# Side-chain changes in a nanobody directed at a Leptospira STAS domain

A surface that mixes exposed hydrophobic side chains with polar and basic groups poses a chemical problem: a binder must cover the nonpolar parts without stranding the polar ones away from water. The site considered here, on a STAS domain-containing protein from Leptospira, was of this kind, and the binder was a nanobody (VHH). All structures were predicted, and each effect came from comparing computed interfaces rather than from measurement.

Target sequence: MNPIQRYERFEIKRNRQSTEVTPLISSFDEVTLDELKSVLALLFYQSNLHVKINLHEIKVLPLPAAMKLISFAFDLRLKNRTLVISGASVSLKKLIQFYRMDKVILVLS

Starting nanobody: QLQLVESGGGLVQAGGSMRLSCAASRNIRDYEVGWHRQAPGKQRELVAKIGILITSYADSVKGRFTISRDNTKNTVYLQMNSLKVEDTAVYYCAATDYDTDETYWGQGTQVTVSS

The predicted pose of the binder on its target:
């Protein structure tokens, strides 16, 4: 059984080939960024699966959050794992491209 | 719904080379594609995998095998050099959808390496 693990601002679900994290808020403030750091560490050490982050609730992705996701993607790559972004709006995809995140993170079509 | 067709297998002498192809029925940008092999009496093992951002190899084939993709042909290749008798196996192409986690398999192609 793969129970959903809960943080205040994130939902975590383990699937067959990936672990999925879904932010439950629309933007990243400082408290959310601190919680994100803890969530990413958990996902890195508790499995060897790919990590999917579902951004369907996210309207704004500030640079500190982008930098943290980029750093995490590099860490995963060293373990032959991929960070995958799903659920991003068209406008958010443009911002992700502006940050060059798509060079190290797989943004689903 | 994704269909994969392997080709390129056959008989080859030890020390020789062979190239396998895995043709996909549609665009595979959002898929991780792997070559697996199964020798008689042994479990199927991952040989190499390729995503849009990563490649990796089993230790037993590093330096001898190269996985690559041709985005214009929806095809993944496995170039096998310096072949050994222990490389004899049925080689399978598998693709895993990064969105759904579904895995699709080809039918396999036989590779036989004679001494």
């Amino acid at each position: 059984m793969n129970p959903i693990q809960r943080y205040e601002r994130f939902e975590i679900k383990r699937n067959r080939q990936s672990t999925e994290v879904t932010p439950l808020i629309s933007s990243f403030d400082e408290v959310t960024l601190d919680e994100l750091k803890s969530v990413l560490a958990l996902l890195f050490y508790q499995s060897n699966l790919h990590v999917k982050i579902n951004l369907h609730e996210i309207k704004v992705l500030p640079l500190p959050a982008a930098m943290k996701l980029i750093s995490f993607a590099f860490d995963l790559r060293l373990k032959n794992r991929t960070l995958v972004i799903s659920g991003a709006s068209v406008s958010l995809k443009k911002l992700i491209q502006f940050y060059r995140m798509d060079k190290v993170i797989l943004v689903l079509s | 719904q994704l269909q994969l067709v392997e080709s390129g297998g056959g008989l080859v002498q030890a020390g020789g080379s062979m190239r396998l192809s895995c043709a996909a029925s549609r665009n595979i940008r959002d898929y991780e594609v792997g070559w697996h092999r199964q020798a008689p009496g042994k479990q199927r093992e991952l040989v190499a995998k390729i995503g849009i951002l990563i490649t990796s190899y089993a230790d037993s084939v590093k330096g001898r095998f190269t996985i690559s993709r041709d985005n214009t042909k929806n095809t993944v290749y496995l170039q096998m050099n310096s072949l050994k008798v222990e490389d004899t196996a049925v080689y399978y192409c598998a693709a895993t959808d990064y969105d759904t986690d579904e895995t699709y398999w080809g039918q396999g192609t036989q590779v036989t390496v004679s001494s």

Residues were numbered sequentially along each chain, without an antibody numbering scheme. In the starting model, the nanobody's CDR1 loop met the target's C-terminus and His50. CDR2 lay against target Asn80 and Val104 to Leu106, while CDR3 reached from target Gln17 and Ser18 across His50, Lys52 and Val84 to Leu106 and Leu108. Each step was made on the best design so far.

## Step 1. Glu32Ser

With Glu32Ser in CDR1, the nanobody was predicted to bind far more weakly than the starting design. Glu32 had hydrogen-bonded to His50 on a target strand, and the serine variant could not be placed reliably on the target. Serine was probably too short to reach the histidine, and it lacked the negative charge. Glutamate was retained.

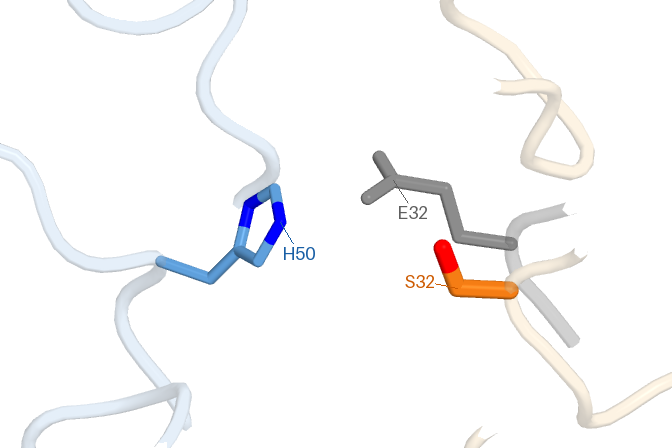
Glu32Ser beside target His50, with the old side chain in gray, the new one in orange and the target in blue. Only one of the repeated predictions is pictured each time, with dashes for its possible hydrogen bonds; only those that persist from model to model count as bonds in the text.

## Step 2. Leu53Phe

Leu53Phe, in CDR2, gave a design that was predicted to bind more tightly, and it became the best design so far. Leucine had rested against target Val104, Ile105 and Leu106. Phenylalanine kept these contacts, extended them to target Arg77 and Lys103, and hydrogen-bonded to Arg77 through its backbone. The larger ring plausibly covered more of the hydrophobic patch, including the aliphatic portions of the neighboring basic side chains.

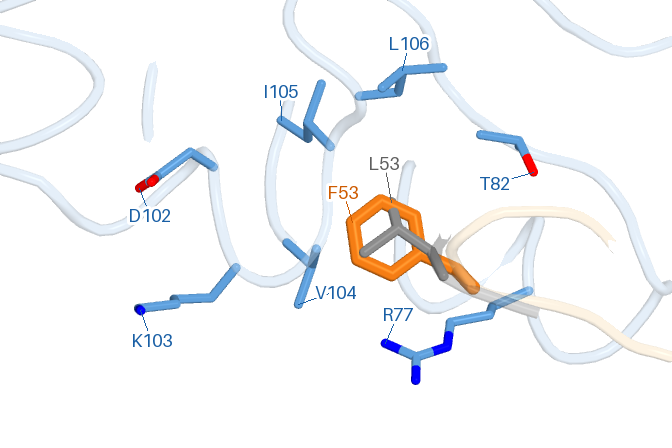
Leu53Phe among target Arg77, Lys103, Val104, Ile105 and Leu106.

## Step 3. Arg29Asn

The CDR1 variant Arg29Asn was predicted to bind more weakly than the Phe53 design and was set aside. Arginine had donated a hydrogen bond to the backbone of target Val107, whereas asparagine made no consistent contact. Although an amide can also donate hydrogen bonds, this much shorter side chain probably could not span the gap.

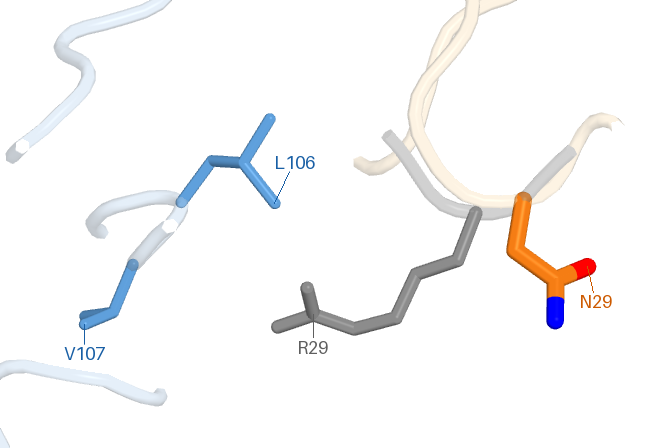
Arg29Asn near target Leu106 and Val107.

## Step 4. Tyr98Ser

Predicted binding was far weaker after Tyr98Ser in CDR3, so tyrosine stayed. Its ring had lain against target His50, Val84 and Leu106, while its backbone hydrogen-bonded to target Lys52. No dependable binding arrangement emerged for the variant. Because serine offered the same backbone groups, loss of the ring's packing was the likelier cause.

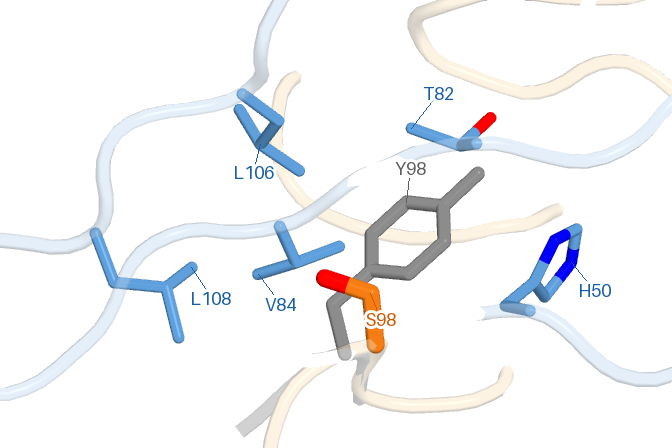
Tyr98Ser, overlaid on the earlier design's pose, with target His50, Val84 and Leu106.

## Step 5. Tyr98Arg

Tyr98Arg, at the same position, was also predicted to bind far more weakly than the best design so far and was discarded. The tyrosine's defined seat on target His50, Val84 and Leu106 gave way to an uncertain placement of the whole nanobody. Bulk alone seemed insufficient, perhaps because arginine brought a positive charge to a largely nonpolar patch near target Lys52.

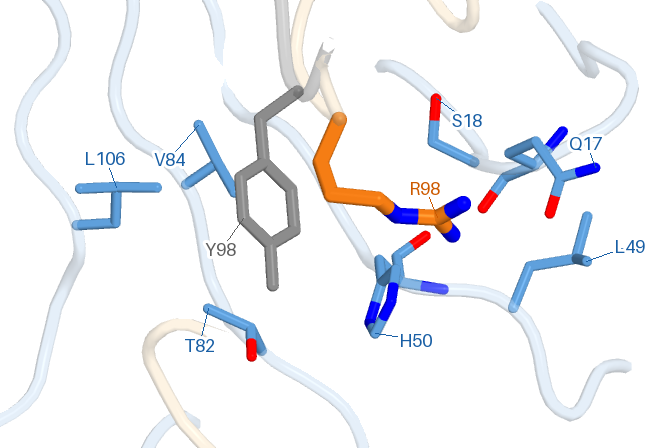
Tyr98Arg, superimposed on the earlier design's pose, near target Gln17, His50, Val84 and Leu106.

## Step 6. Tyr98Lys

The Tyr98Lys design was likewise predicted to bind much more weakly, and Tyr98 remained. Again, no credible complex was obtained. A flexible chain ending in a charge was presumably a poor substitute for a flat ring against target Val84 and Leu106. Together, the serine, arginine and lysine results suggested a preference for a large, uncharged side chain.

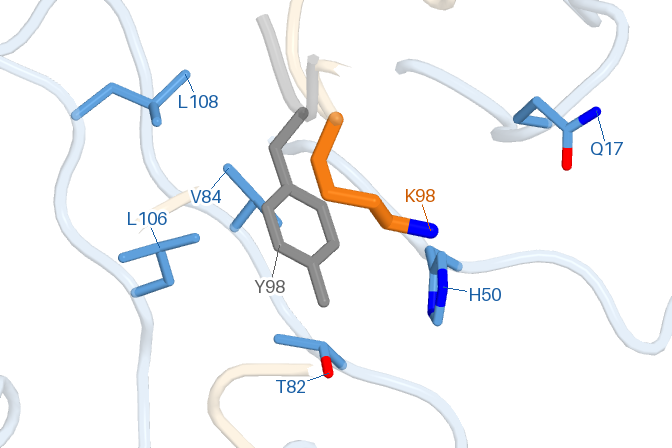
Tyr98Lys, placed in the earlier design's pose, beside target His50, Val84, Leu106 and Leu108.

## Step 7. Lys49His

Lys49His, in CDR2, produced a nanobody predicted to bind far more weakly, and it was not kept. Lys49 had only grazed target Asn80, yet the histidine variant had no well-defined position on the target. That marginal contact did not explain so large an effect.

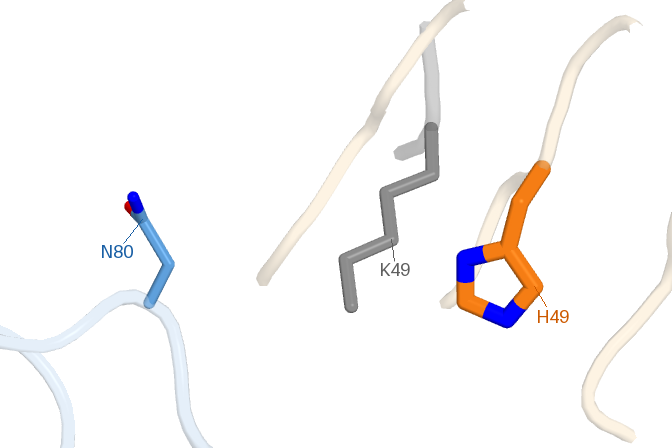
Lys49His next to target Asn80.

## Step 8. Glu32Thr

Carrying Glu32Thr in CDR1, the design was predicted to bind more weakly, so glutamate was again retained. Glu32 had both packed against and hydrogen-bonded to target His50, while threonine merely brushed His50 and Gln17. Elsewhere, binder Tyr98 gained contact with target Thr82, and binder Asp101 traded its packing on target Gln17 and bonding to Ser18 for a hydrogen bond to the Arg16 backbone. As with serine, a short neutral side chain appeared unable to replace the carboxylate.

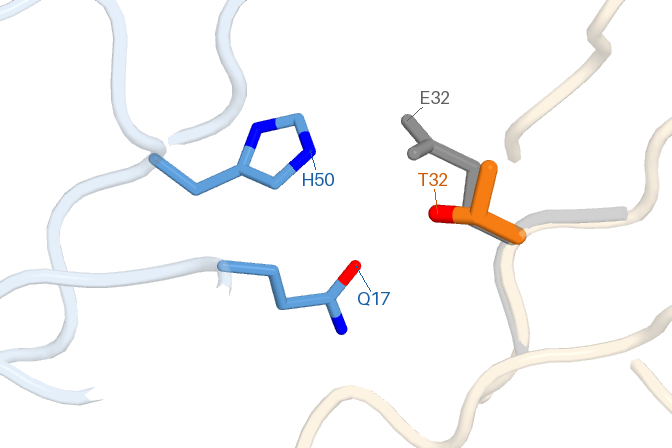
Glu32Thr with target Gln17 and His50.

## Step 9. Phe53Gly

The CDR2 change Phe53Gly weakened predicted binding greatly and was rejected. Phenylalanine had covered target Arg77 and the stretch from Lys103 to Leu106, and without it the nanobody could not be positioned with confidence. Glycine offered no side chain for packing and may also have loosened the loop. The order of phenylalanine, then leucine, then glycine was consistent with a benefit from greater nonpolar surface.

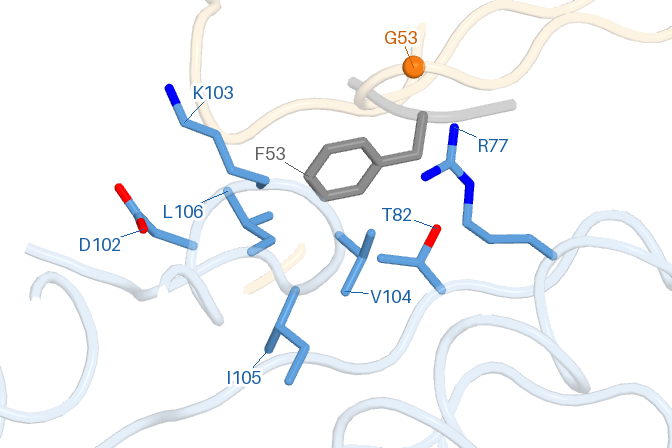
Phe53Gly opposite target Arg77, Thr82 and Asp102 to Leu106.

## Step 10. Ile54Asp

After Ile54Asp, also in CDR2, the nanobody was predicted to bind far more weakly, and isoleucine stayed. Ile54 had leaned on Asn80 in a target loop, whereas the aspartate variant gave no trustworthy arrangement. Although asparagine is polar, this contact had been one of packing, and a carboxylate may have been costly to withdraw from water there.

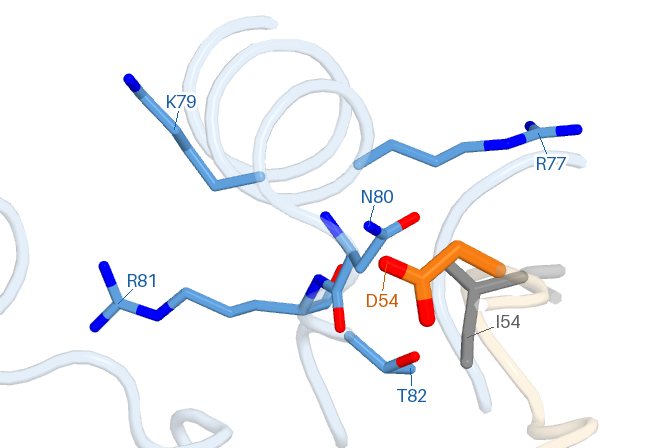
Ile54Asp, overlaid on the earlier design's pose, near target Arg77 and Lys79 to Thr82.

## Step 11. Arg29Phe

Arg29Phe in CDR1 was predicted to bind much more weakly and was dropped. Phenylalanine had no side-chain donor to reproduce arginine's hydrogen bond to the target Val107 backbone, and the variant's placement was unreliable. Taken with the asparagine result, this suggested that the position needed both reach and a hydrogen-bond donor.

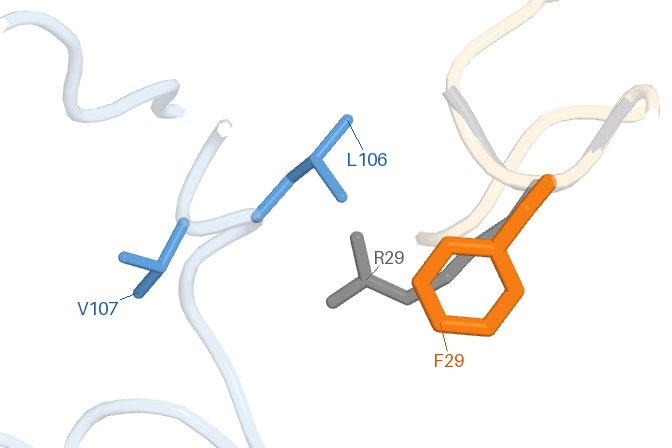
Arg29Phe, superimposed on the earlier design's pose, beside target Leu106 and Val107.

## Step 12. Thr100Glu

The design with Thr100Glu in CDR3 was predicted to bind more weakly and was not carried forward. Threonine had made only glancing contact with target Lys52. Glutamate hydrogen-bonded to the target backbone from Arg16 to Ser18 and to the Ser18 side chain, and packed against Gln17 and Ser18. However, binder Asp101 lost its packing on Gln17 and its bond to the Ser18 backbone, and binder Arg29 lost its bond to target Val107. The neighboring carboxylates may have competed for the same loop, so that new contacts came at the expense of existing ones.

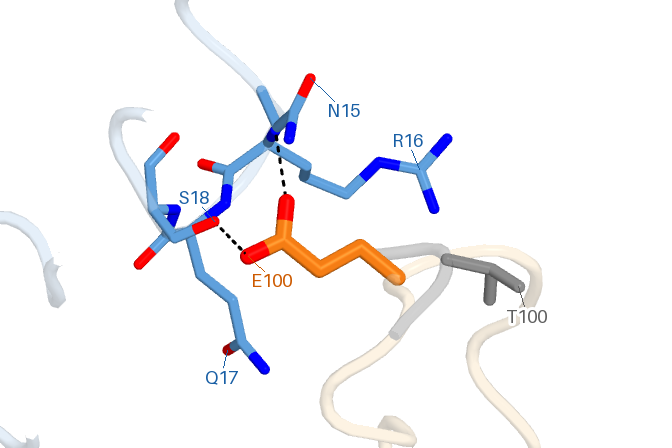
Thr100Glu alongside target Asn15, Arg16, Gln17 and Ser18.

## Step 13. Asp101Tyr

Asp101Tyr, in CDR3, left predicted binding essentially unchanged, and the best design so far kept its aspartate. Asp101 had packed against target Gln17 and hydrogen-bonded to the Gln17 and Ser18 backbone and the Ser18 side chain. Tyrosine instead bonded to target Asn15, Glu20 and Lys52 and lay against Asn15, Gln17 and Ser18, while binder Tyr98 gained contact with target Leu108. One set of interactions apparently replaced another of similar worth.

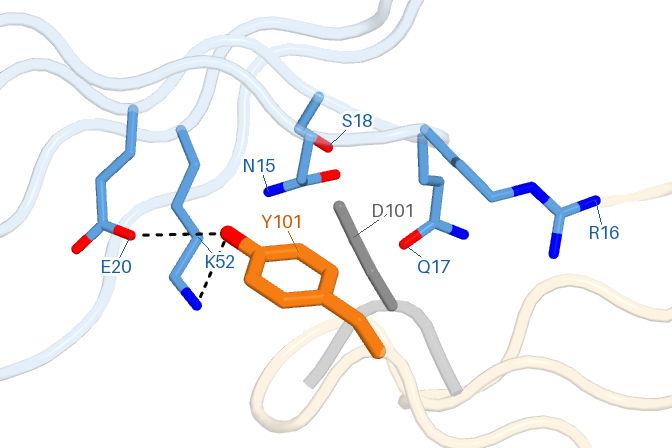
Asp101Tyr with target Asn15 to Ser18, Glu20 and Lys52.

## Step 14. Thr96Asp/Tyr98Phe

With Thr96Asp/Tyr98Phe in CDR3, the nanobody was predicted to bind more tightly, and both changes joined Phe53 in the best design so far. Asp96 rested on target Gln17 as threonine had. Phe98 preserved the packing on target His50, Val84 and Leu106 and the backbone bond to Lys52, so these contacts did not require the tyrosine hydroxyl.

Nearby, binder Thr103 and the backbone of binder Asp101 gained hydrogen bonds to target Arg16, while Asp101 gave up its packing on target Gln17 and its bonds to Ser18. This rearrangement may have contributed, but neither change was tested alone, so neither could be credited with the gain.

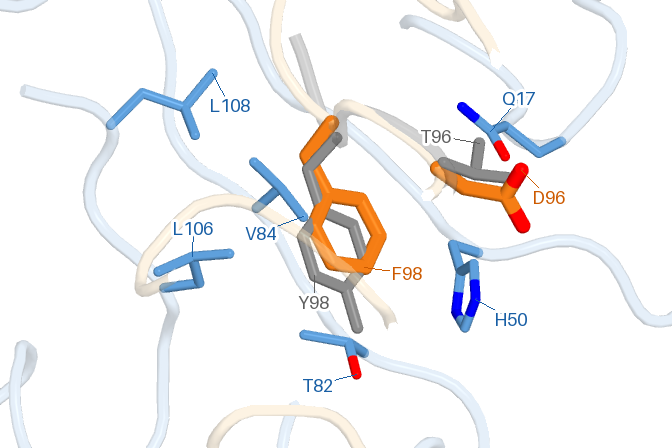
Thr96Asp/Tyr98Phe against target Gln17, His50, Val84 and Leu106.

## Step 15. Gly51Asp

Adding Gly51Asp in CDR2 yielded a design predicted to bind more tightly still, which became the best design so far. Glycine had made no persistent contact, whereas aspartate packed against and hydrogen-bonded to Thr82 on a target strand. Binder Glu32 also gained packing on target His50, and salt bridges formed between binder Asp96 and target Arg16 and between binder Asp101 and target Lys52. A short carboxylate suited the threonine hydroxyl and may have helped settle the wider interface.

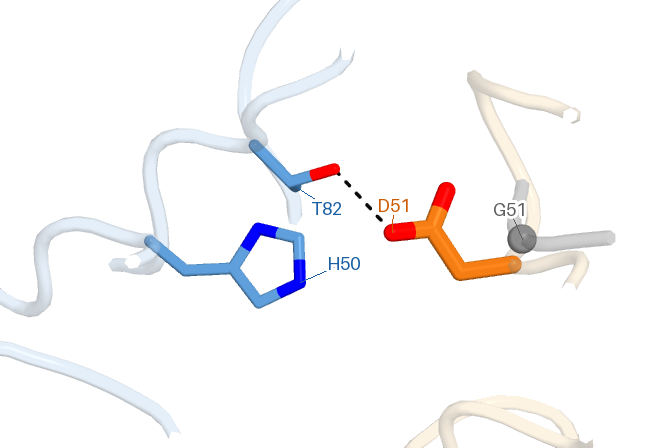
Gly51Asp beside target His50 and Thr82.

## Step 16. Asp30Ser/Phe53Leu

The Asp30Ser/Phe53Leu variant, altered in CDR1 and CDR2, was predicted to bind far more weakly, and neither change was kept. Asp30 had packed against target Leu108 and hydrogen-bonded to the backbone and side chain of Ser109, while Phe53 had covered target Arg77 and Lys103 to Leu106. The variant had no reliable binding geometry. Leucine had already been less favorable than phenylalanine in step 2, and serine may have loosened the hold on the target's C-terminus, but their shares of the loss could not be separated.

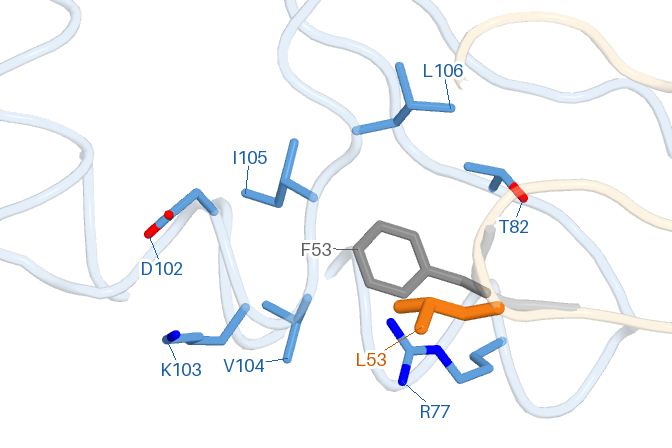
The Phe53Leu change, overlaid on the earlier design's pose, with target Arg77 and Asp102 to Leu106.

## The resulting design and the preferences of the site

The best design overall came from step 15 and carried Gly51Asp/Leu53Phe/Thr96Asp/Tyr98Phe. It was predicted to bind far more tightly than the starting nanobody, and its interface was modelled with confidence.

Final nanobody: QLQLVESGGGLVQAGGSMRLSCAASRNIRDYEVGWHRQAPGKQRELVAKIDIFITSYADSVKGRFTISRDNTKNTVYLQMNSLKVEDTAVYYCAADDFDTDETYWGQGTQVTVSS

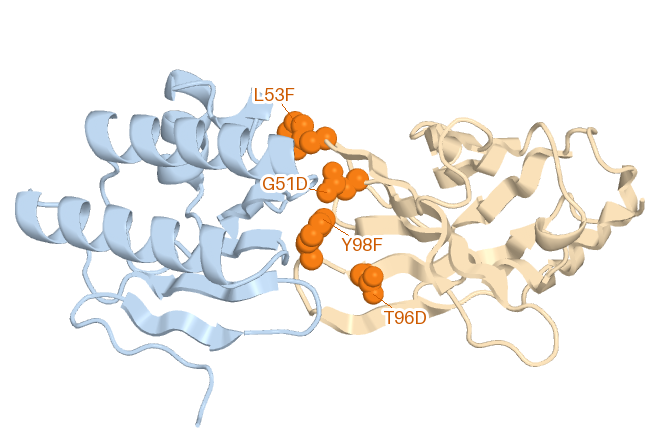
The whole final complex, with the target in pale blue, the nanobody in pale orange and side chains that differ from the start as orange spheres.

The predictions favored uncharged aromatic rings at binder positions 53 and 98, the former over target Arg77 and Lys103 to Leu106, and the latter over target His50, Val84 and Leu106. Around them, they favored polar binder side chains of suitable reach: Arg29 for the target Val107 backbone, Glu32 for target His50 and Asp51 for target Thr82. Binder Asp96 met target Arg16 and binder Asp30 met target Ser109, although neither position was tested alone. Binder position 101 accepted aspartate or tyrosine about equally when compared.

In the binder, the predictions disfavored shrinking the ring at 53 to a smaller side chain, placing a small or positively charged residue at 98, shortening Arg29 or Glu32, and putting phenylalanine at 29. They also argued against aspartate in place of Ile54, histidine in place of Lys49, and glutamate at 100, where added hydrogen bonds came with the loss of established ones.